# Designing a nanobody against an Ignisphaera aggregans DUF2250 protein

The target is a DUF2250 domain-containing protein from Ignisphaera aggregans, possibly a single domain of it.

Target sequence: MSSKSKIISNVMAYVKDEELKSKLENLTPEEVKVLEYFIQNVSVGAIVAVRELKSLYRVEDPRHVIRRLIEKGLLEQGYGNYSLAKSLREALLSILLASKV

Starting nanobody (VHH, 117 residues): EVQLVESGGGLVQPGGSLRLSCVGSGRNFIFSSMGWYRQAPGQEPEFLARISPTGSTRYADSVKGRFTISRDLAKSTVYLQMDYLKPEDTAVYYCNAINILSGDEAWGQGTQVTVSS

Predicted starting complex, target first:
Amino acid sequence: MSSKSKIISNVMAYVKDEELKSKLENLTPEEVKVLEYFIQNVSVGAIVAVRELKSLYRVEDPRHVIRRLIEKGLLEQGYGNYSLAKSLREALLSILLASKV
Amino acid sequence: EVQLVESGGGLVQPGGSLRLSCVGSGRNFIFSSMGWYRQAPGQEPEFLARISPTGSTRYADSVKGRFTISRDLAKSTVYLQMDYLKPEDTAVYYCNAINILSGDEAWGQGTQVTVSS
């Protein structure tokens, strides 16, 4: 495990793609922070995401970290926003459908 | 971090009804399992009801048929409708959230419900 993230570990249990799992296991601490943010928020406007990552999560250069996560296939860039990659969104849906009271 | 605020408590006569509300802050409220507990003085907390992120519910036997949990995701709010209230329902009622992604748990400050003739 590249980090001690409970959130990422829970999501990874529902990821089927072994190459993607490997990338999730080899994240830097800043990449973990940014990915956790997007796992919990899914899709966020680019200006808002950068502002919040800087001010609330204390990520020095959020755009750089986001770009690296996009290159790894963990995030996607849309029209004025950043989003969690499709395979990770599918993992989140699986978690929701499996949840019990 | 999720913050929870309960409201709707108060004084009610036996046989009456109250609706408690719990408003949650935070963007990831849709990933929260929400529950209600109560505690009377000198007693351990008692589980009452829980609702999953997808809307499945579970109730303690002591309140089944009288209490109903529901949620409004758009308002980040969970409700506890309490009907046919009895003096033994007198307690402080607490809202609870468990984030199903992180396992993190949050509690509200509680709201007093008093059922008295």
């Amino acid at each position: 495990m590249s980090s001690k993230s409970k959130i990422i570990s829970n999501v990874m249990a529902y990821v089927k793609d072994e190459e993607l799992k490997s990338k999730l296991e080899n994240l830097t601490p800043e990449e973990v922070k940014v990915l956790e943010y997007f796992i919990q928020n899914v899709s966020v406007g680019a200006i808002v995401a950068v502002r919040e990552l800087k001010s609330l999560y204390r990520v020095e250069d959020p755009r750089h970290v986001i770009r690296r996560l996009i290159e790894k296939g963990l995030l996607e860039q849309g029209y004025g926003n950043y989003s969690l990659a499709k395979s990770l969104r599918e993992a989140l849906l699986s978690i929701l459908l499996a949840s019990k009271v | 971090e999720v913050q929870l605020v309960e409201s709707g408590g108060g004084l009610v006569q036996p046989g009456g009804s109250l609706r408690l509300s719990c408003v949650g802050s935070g963007r990831n409220f849709i990933f929260s399992s929400m529950g209600w507990y109560r505690q009377a003085p000198g007693q351990e907390p008692e589980f009452l009801a829980r609702i999953s992120p997808t809307g499945s519910t579970r109730y303690a036997d002591s309140v089944k048929g009288r209490f109903t949990i529901s949620r409004d995701l758009a308002k980040s709010t969970v409700y506890l409708q309490m009907d046919y209230l009895k003096p033994e329902d007198t307690a402080v009622y607490y809202c609870n959230a468990i984030n199903i992604l992180s396992g993190d748990e949050a509690w509200g400050q509680g709201t007093q419900v008093t059922v008295s003739s």

The target site is mostly helical, including Lys6, Ile7, Asn10, Tyr37, Gln40, Asn41, Glu52, Leu92, Ile95 and Leu96, and extends into a tail ending at Val101. Numbering is sequential along each chain, with no antibody scheme.

All structures and outcomes are computed rather than measured, with each candidate judged on its predicted interface. Swaps are made on the incumbent, the best design so far. The starting design cannot be placed reliably on the target.

## 1. S52H, S56Y and L101N

With S52H and S56Y in CDR2 and L101N in CDR3, the candidate scores below the start. Neither design has a dependable pose, so contacts cannot explain the difference, and the start remains the incumbent.

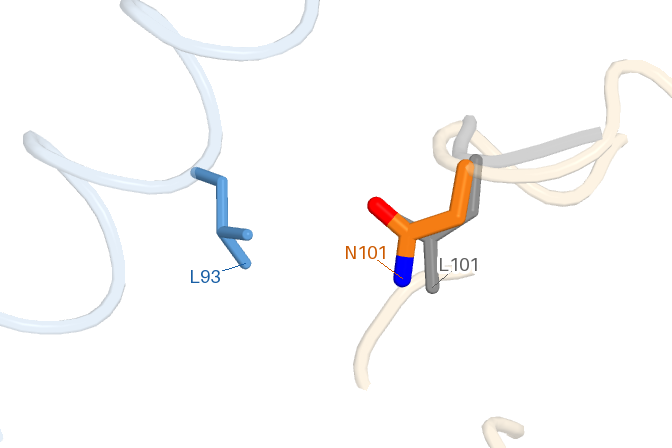
L101N near target Leu93, with the old binder laid onto the new pose, the old side chain gray, the new one orange and the target blue. These views use one predicted model apiece and draw its polar contacts as dashes; a bond that most other predictions lack is treated as absent in the text.

## 2. R27D and I51W

Pairing R27D in CDR1 with I51W in CDR2 is expected to hurt. One swap reverses a charge and the other adds bulk, but their effects cannot be separated and the pose stays uncertain. Both are dropped.

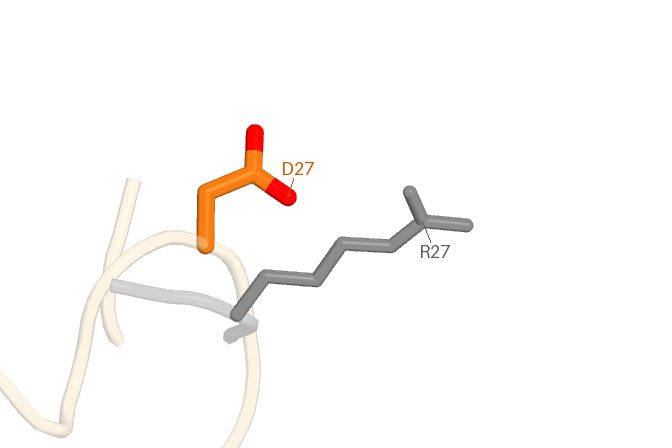
R27D, with the old binder laid onto the new pose and no target residue close enough to draw.

## 3. S32R

The CDR1 swap S32R is predicted to bind more tightly and gives the new incumbent. The nanobody now has a defined pose, yet its Arg32 makes no lasting contact with the target. The benefit may be indirect, perhaps through loop shape or charge.

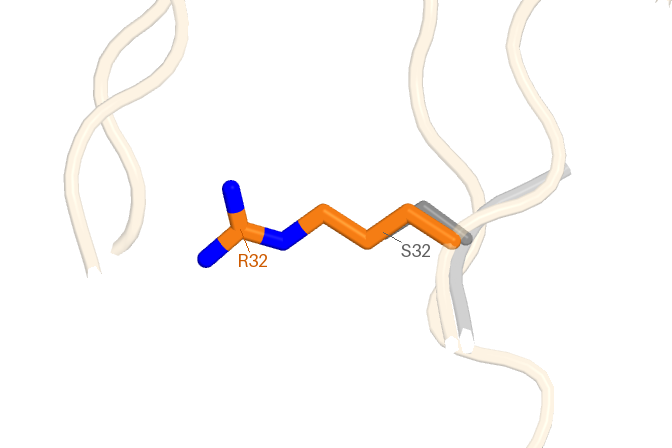
S32R, with no target residue near enough to be shown.

## 4. S102Y

S102Y in CDR3 scores far below the incumbent. Binder Ser102 rests against target Ile7, and with tyrosine there the pose becomes uncertain. An aromatic ring may be too large for this spot, and serine stays.

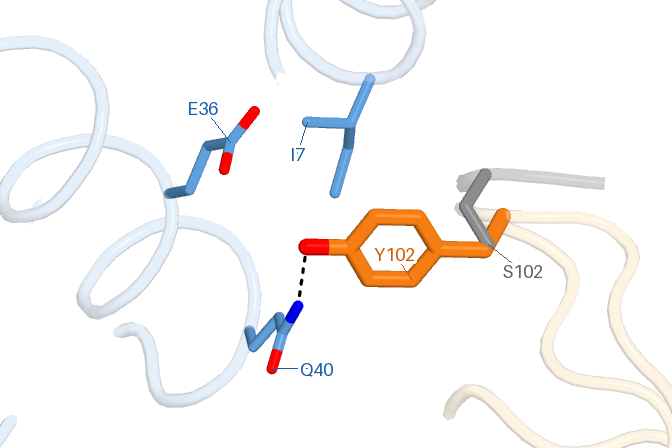
S102Y with target Ile7, Glu36 and Gln40.

## 5. R27H, N28Y and D104Q

Combining R27H and N28Y in CDR1 with D104Q in CDR3 is expected to hurt. Binder Arg27 hydrogen-bonds to target Tyr37 and Asn41 and forms a salt bridge with Glu52. The shorter, mostly neutral histidine touches Asn41 and hydrogen-bonds to Glu52, probably a poorer arrangement. Binder Tyr28 trades asparagine's hydrogen bond with target Gln40 for one to the Asn41 backbone, and lies against Asn41 and Val42.

Binder position 104 has no stable contact either way. Elsewhere, binder Phe31 leaves target Gln40, and target Val101 loses binder Arg50's packing and Arg58's hydrogen bond while gaining contact with Ser33. No swap is kept.

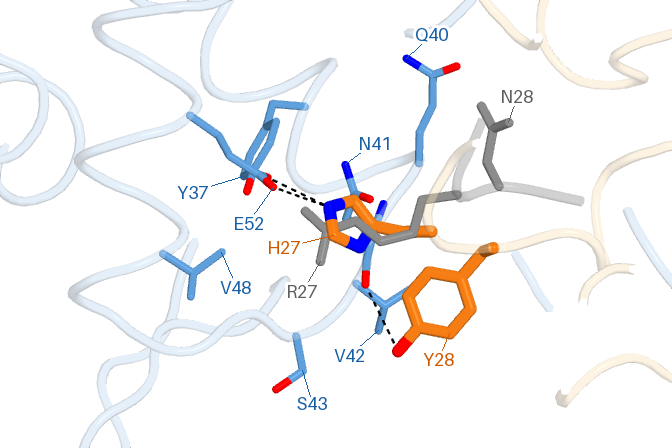
R27H and N28Y with target Tyr37, Gln40, Asn41, Val42 and Glu52.

## 6. L101E

With L101E in CDR3, the nanobody is predicted to bind much more weakly. Binder Leu101 nestles among target Ile7, Leu92 and Ile95, while its backbone hydrogen-bonds to Asn10. Glutamate leaves no reliable pose, plausibly because burying a charge in this hydrophobic patch is costly. The incumbent stands.

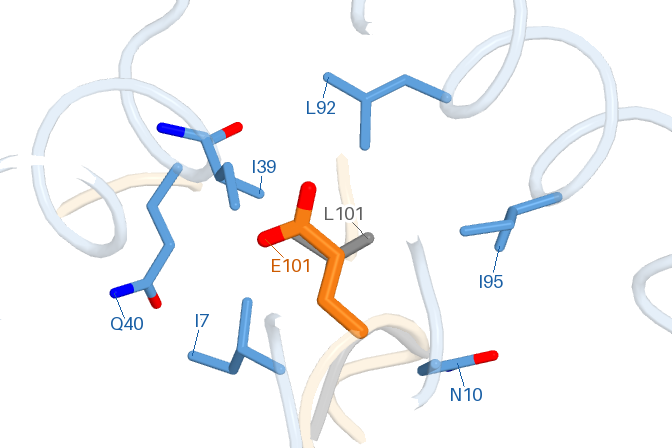
L101E, laid onto the earlier design's pose, with target Ile7, Asn10, Leu92 and Ile95.

## 7. F31V and L101T

Together, F31V and L101T score far below the incumbent and are discarded. Binder Phe31 in CDR1 lies against target Gln40, Leu92 and Leu96, sharing Leu92 with binder Leu101. Both replacements are smaller and branch close to the backbone. Reduced hydrophobic coverage or altered loop shape may explain why this candidate has no settled pose.

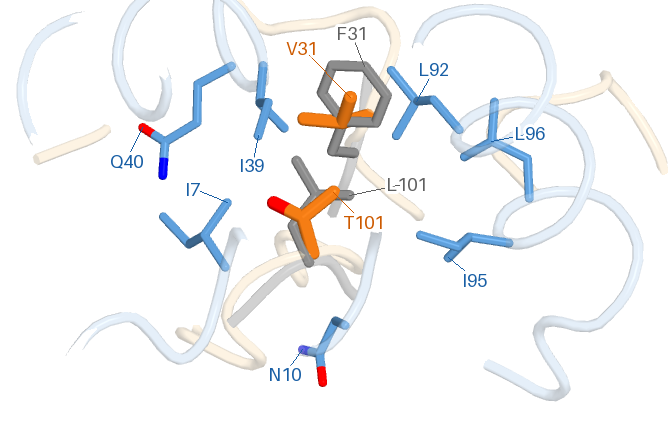
L101T and F31V with target Ile7, Asn10, Gln40, Leu92, Ile95 and Leu96.

## 8. L101T

L101T alone is expected to hurt badly and is not adopted. Threonine is shorter and more polar than the leucine that reaches target Ile7, Leu92 and Ile95. In this incumbent, that change is enough to make the pose unreliable, even with binder Phe31 intact.

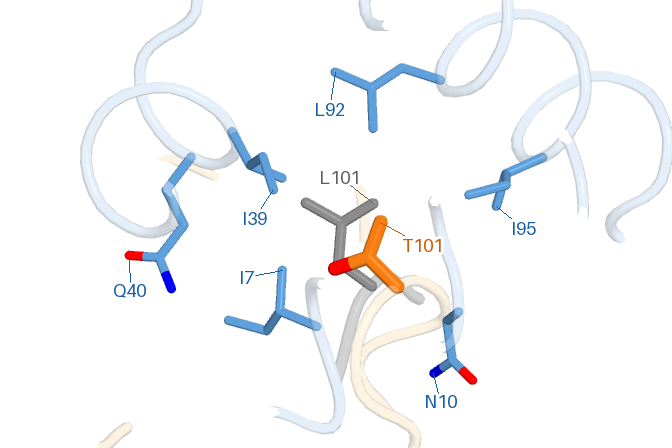
L101T with target Ile7, Asn10, Ile39, Gln40, Leu92 and Ile95.

## 9. L101S

The L101S candidate scores far below the incumbent, so leucine stays. Serine offers little nonpolar surface to target Ile7, Leu92 and Ile95, and no clear pose emerges. With its present loops, the nanobody seems to depend on leucine's packing.

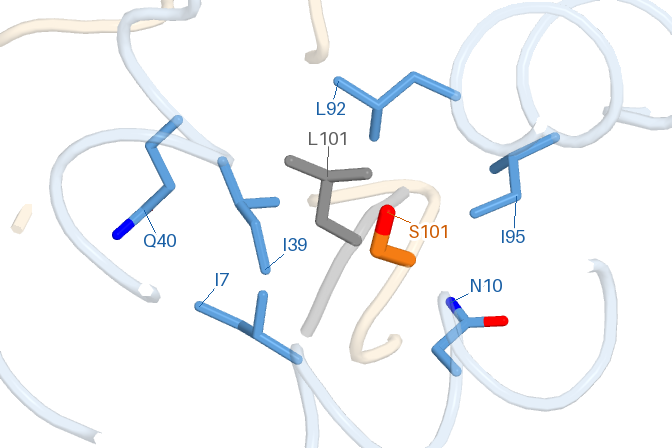
L101S, laid onto the earlier design's pose, with target Ile7, Asn10, Leu92 and Ile95.

## 10. I100L and L101T

A candidate carrying I100L and L101T in CDR3 is predicted to bind far more weakly. Binder Ile100 contacts target Ile95 and Leu96, beside the patch that binder Leu101 covers. The pose becomes uncertain, so a leucine next door does not rescue the threonine here. Neither swap is retained.

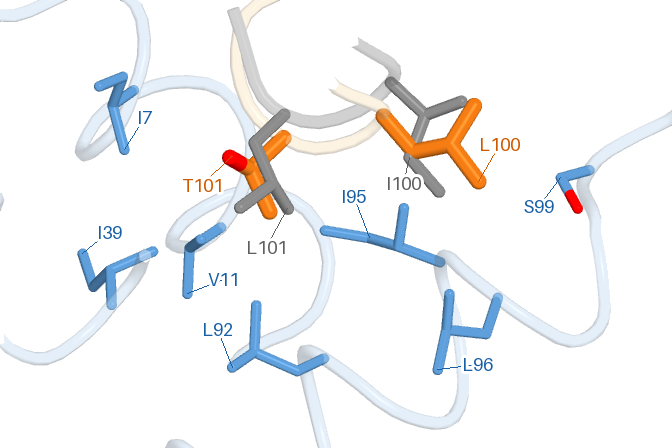
L101T and I100L with target Ile7, Leu92, Ile95, Leu96 and Ser99.

## 11. R27K, S52D and S56N

R27K, S52D and S56N together are expected to hurt greatly. They leave no trustworthy pose and are dropped. Lysine keeps the charge but lacks arginine's broad hydrogen-bonding group, which may be needed to span target Tyr37, Asn41 and Glu52. Binder Ser52 and Ser56 only graze the target's tail, though their replacements could also contribute.

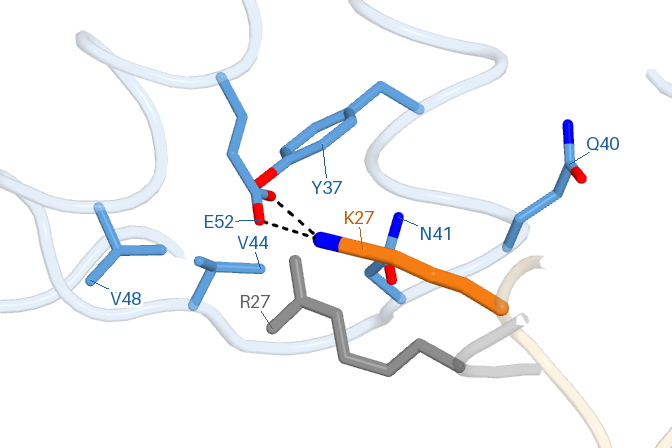
R27K with target Tyr37, Gln40, Asn41, Val44, Val48 and Glu52.

## 12. N28F and F31L

The CDR1 pair N28F and F31L scores below the incumbent. Binder Phe28 leans on target Gln40 and Asn41 but cannot supply asparagine's hydrogen bond. Binder Leu31 keeps target Gln40 while losing Leu92 and Leu96, and binder Ser102 parts from target Ile7. These losses probably outweigh the ring's added contact, and the incumbent holds.

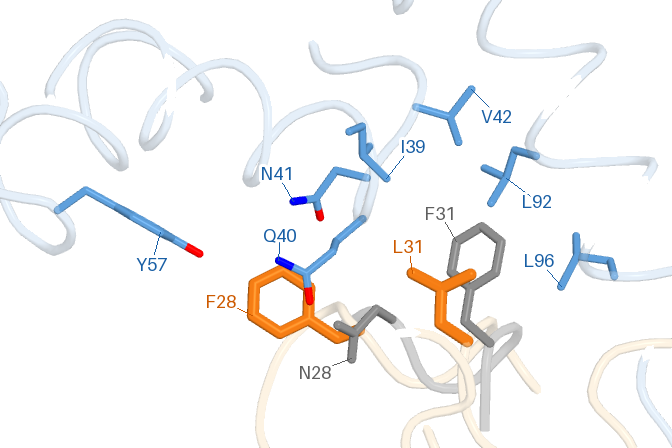
F31L and N28F with target Gln40, Asn41, Leu92 and Leu96.

## 13. F31I, R32S and P53V

With F31I, R32S and P53V, weaker binding is predicted. Binder Phe31 and Pro53 both meet target Leu96 in the incumbent, and the CDR2 proline also reaches target Ser99. The candidate cannot be placed with confidence, which could reflect disturbed packing, the return to serine at binder position 32, or both. It is set aside.

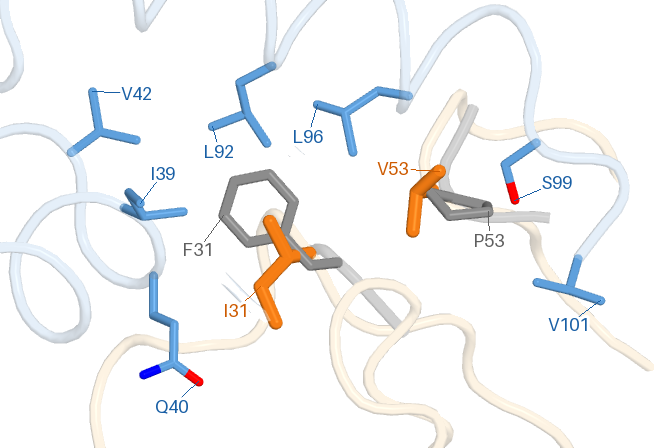
F31I and P53V with target Gln40, Leu92, Leu96, Ser99 and Val101.

## 14. R50F

R50F in CDR2 scores far below the incumbent. Binder Arg50 lies against target Val101, and phenylalanine leaves the pose unresolved. A flexible, positive side chain may suit the end of the target chain better than a rigid ring does. Arginine stays.

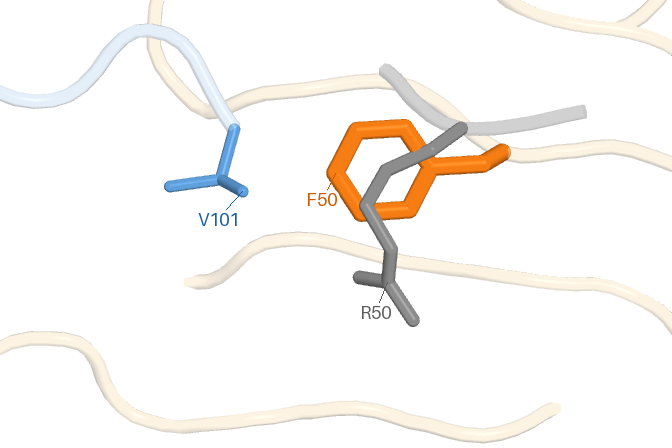
R50F with target Val101.

## 15. N28I, F31V and L101T

The candidate with N28I, F31V and L101T is predicted to bind far more tightly and becomes the incumbent. Binder Ile28 gives up asparagine's hydrogen bond to target Gln40 and has no persistent contact. Binder Val31 keeps target Gln40 and Leu92 but loses Leu96. Binder Thr101 keeps target Ile7 and the backbone hydrogen bond to Asn10, but loses Leu92 and Ile95.

New packing appears elsewhere: binder Ile30 meets target Asn41, binder Ile98 meets target Val101, and binder Thr54 shifts from target Leu96 to Leu97. Binder Arg58 releases target Val101.

This sequence differs from candidate 7 only by N28I, so that swap turns a large loss into a large gain in this background. Its own contacts do not explain why. Perhaps isoleucine reshapes CDR1 so that the smaller side chains seat well. Its effect without them is untested.

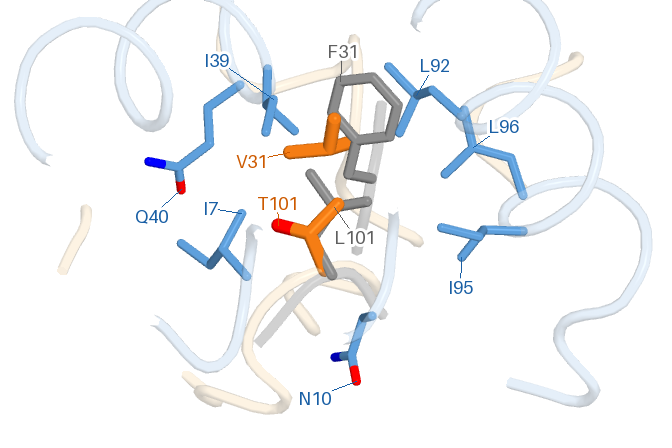
L101T and F31V with target Ile7, Asn10, Gln40, Leu92, Ile95 and Leu96.

## 16. S56R and I100L

Adding S56R and I100L is expected to help, and both are carried forward. Binder Arg56 brushes target Leu97, where serine had no regular contact. Binder Leu100 retains target Leu96 and Ser99 but drops Val101, and binder Thr54 loses target Leu97. These contacts do not account for the gain, and neither swap can be credited alone.

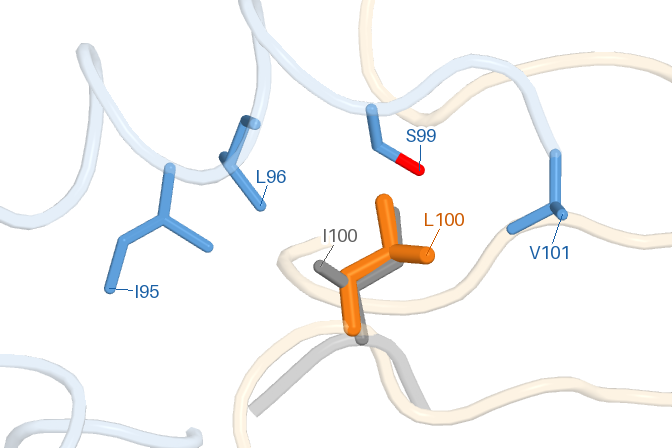
I100L with target Ile95, Leu96, Ser99 and Val101.

## What this target wants from a binder

Candidate 16 is the best overall. With N28I, F31V, S32R, S56R, I100L and L101T, it scores far above the start and has a confidently predicted interface.

Final sequence: EVQLVESGGGLVQPGGSLRLSCVGSGRIFIVRSMGWYRQAPGQEPEFLARISPTGRTRYADSVKGRFTISRDLAKSTVYLQMDYLKPEDTAVYYCNAINLTSGDEAWGQGTQVTVSS

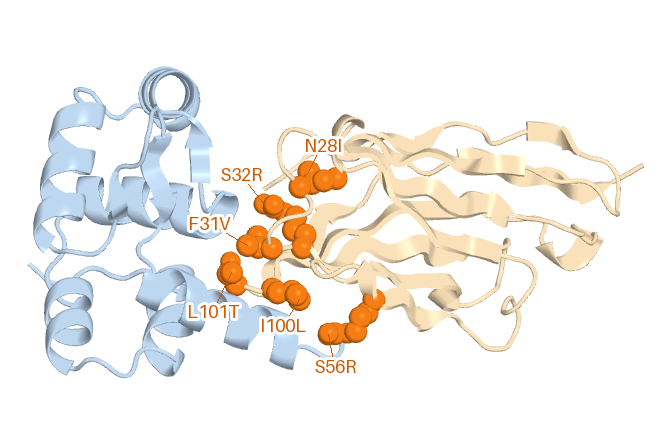
The whole final complex, with the target pale blue, the binder pale orange and side chains that differ from the start as orange spheres.

The predictions favor hydrophobic packing supported by polar anchors. Arginine at binder position 27 links target Tyr37, Asn41 and Glu52. In CDR3, binder Asn99 and Thr101 hydrogen-bond to target Gln40. The compact binder residues Thr101 and Ser102 sit against target Ile7, their backbones bonding to Asn10 and Lys6 respectively.

Modest nonpolar side chains supply much of the packing: binder Ile30 on target Asn41, binder Val31 on target Gln40 and Leu92, and binder Pro53 and Leu100 on target Leu96. Target Val101 rests against binder Arg50 and Ile98, with a hydrogen bond from binder Ser33 to its backbone. Binder Arg32 and Ile28 are also favored, despite lacking stable contacts.

The predictions argue against aromatic rings at binder positions 50 and 102, against glutamate or serine at 101 and, less cleanly, against replacing Arg27. Threonine at 101 is favored only in designs that also carry Ile28 and Val31, so those residues are best kept together.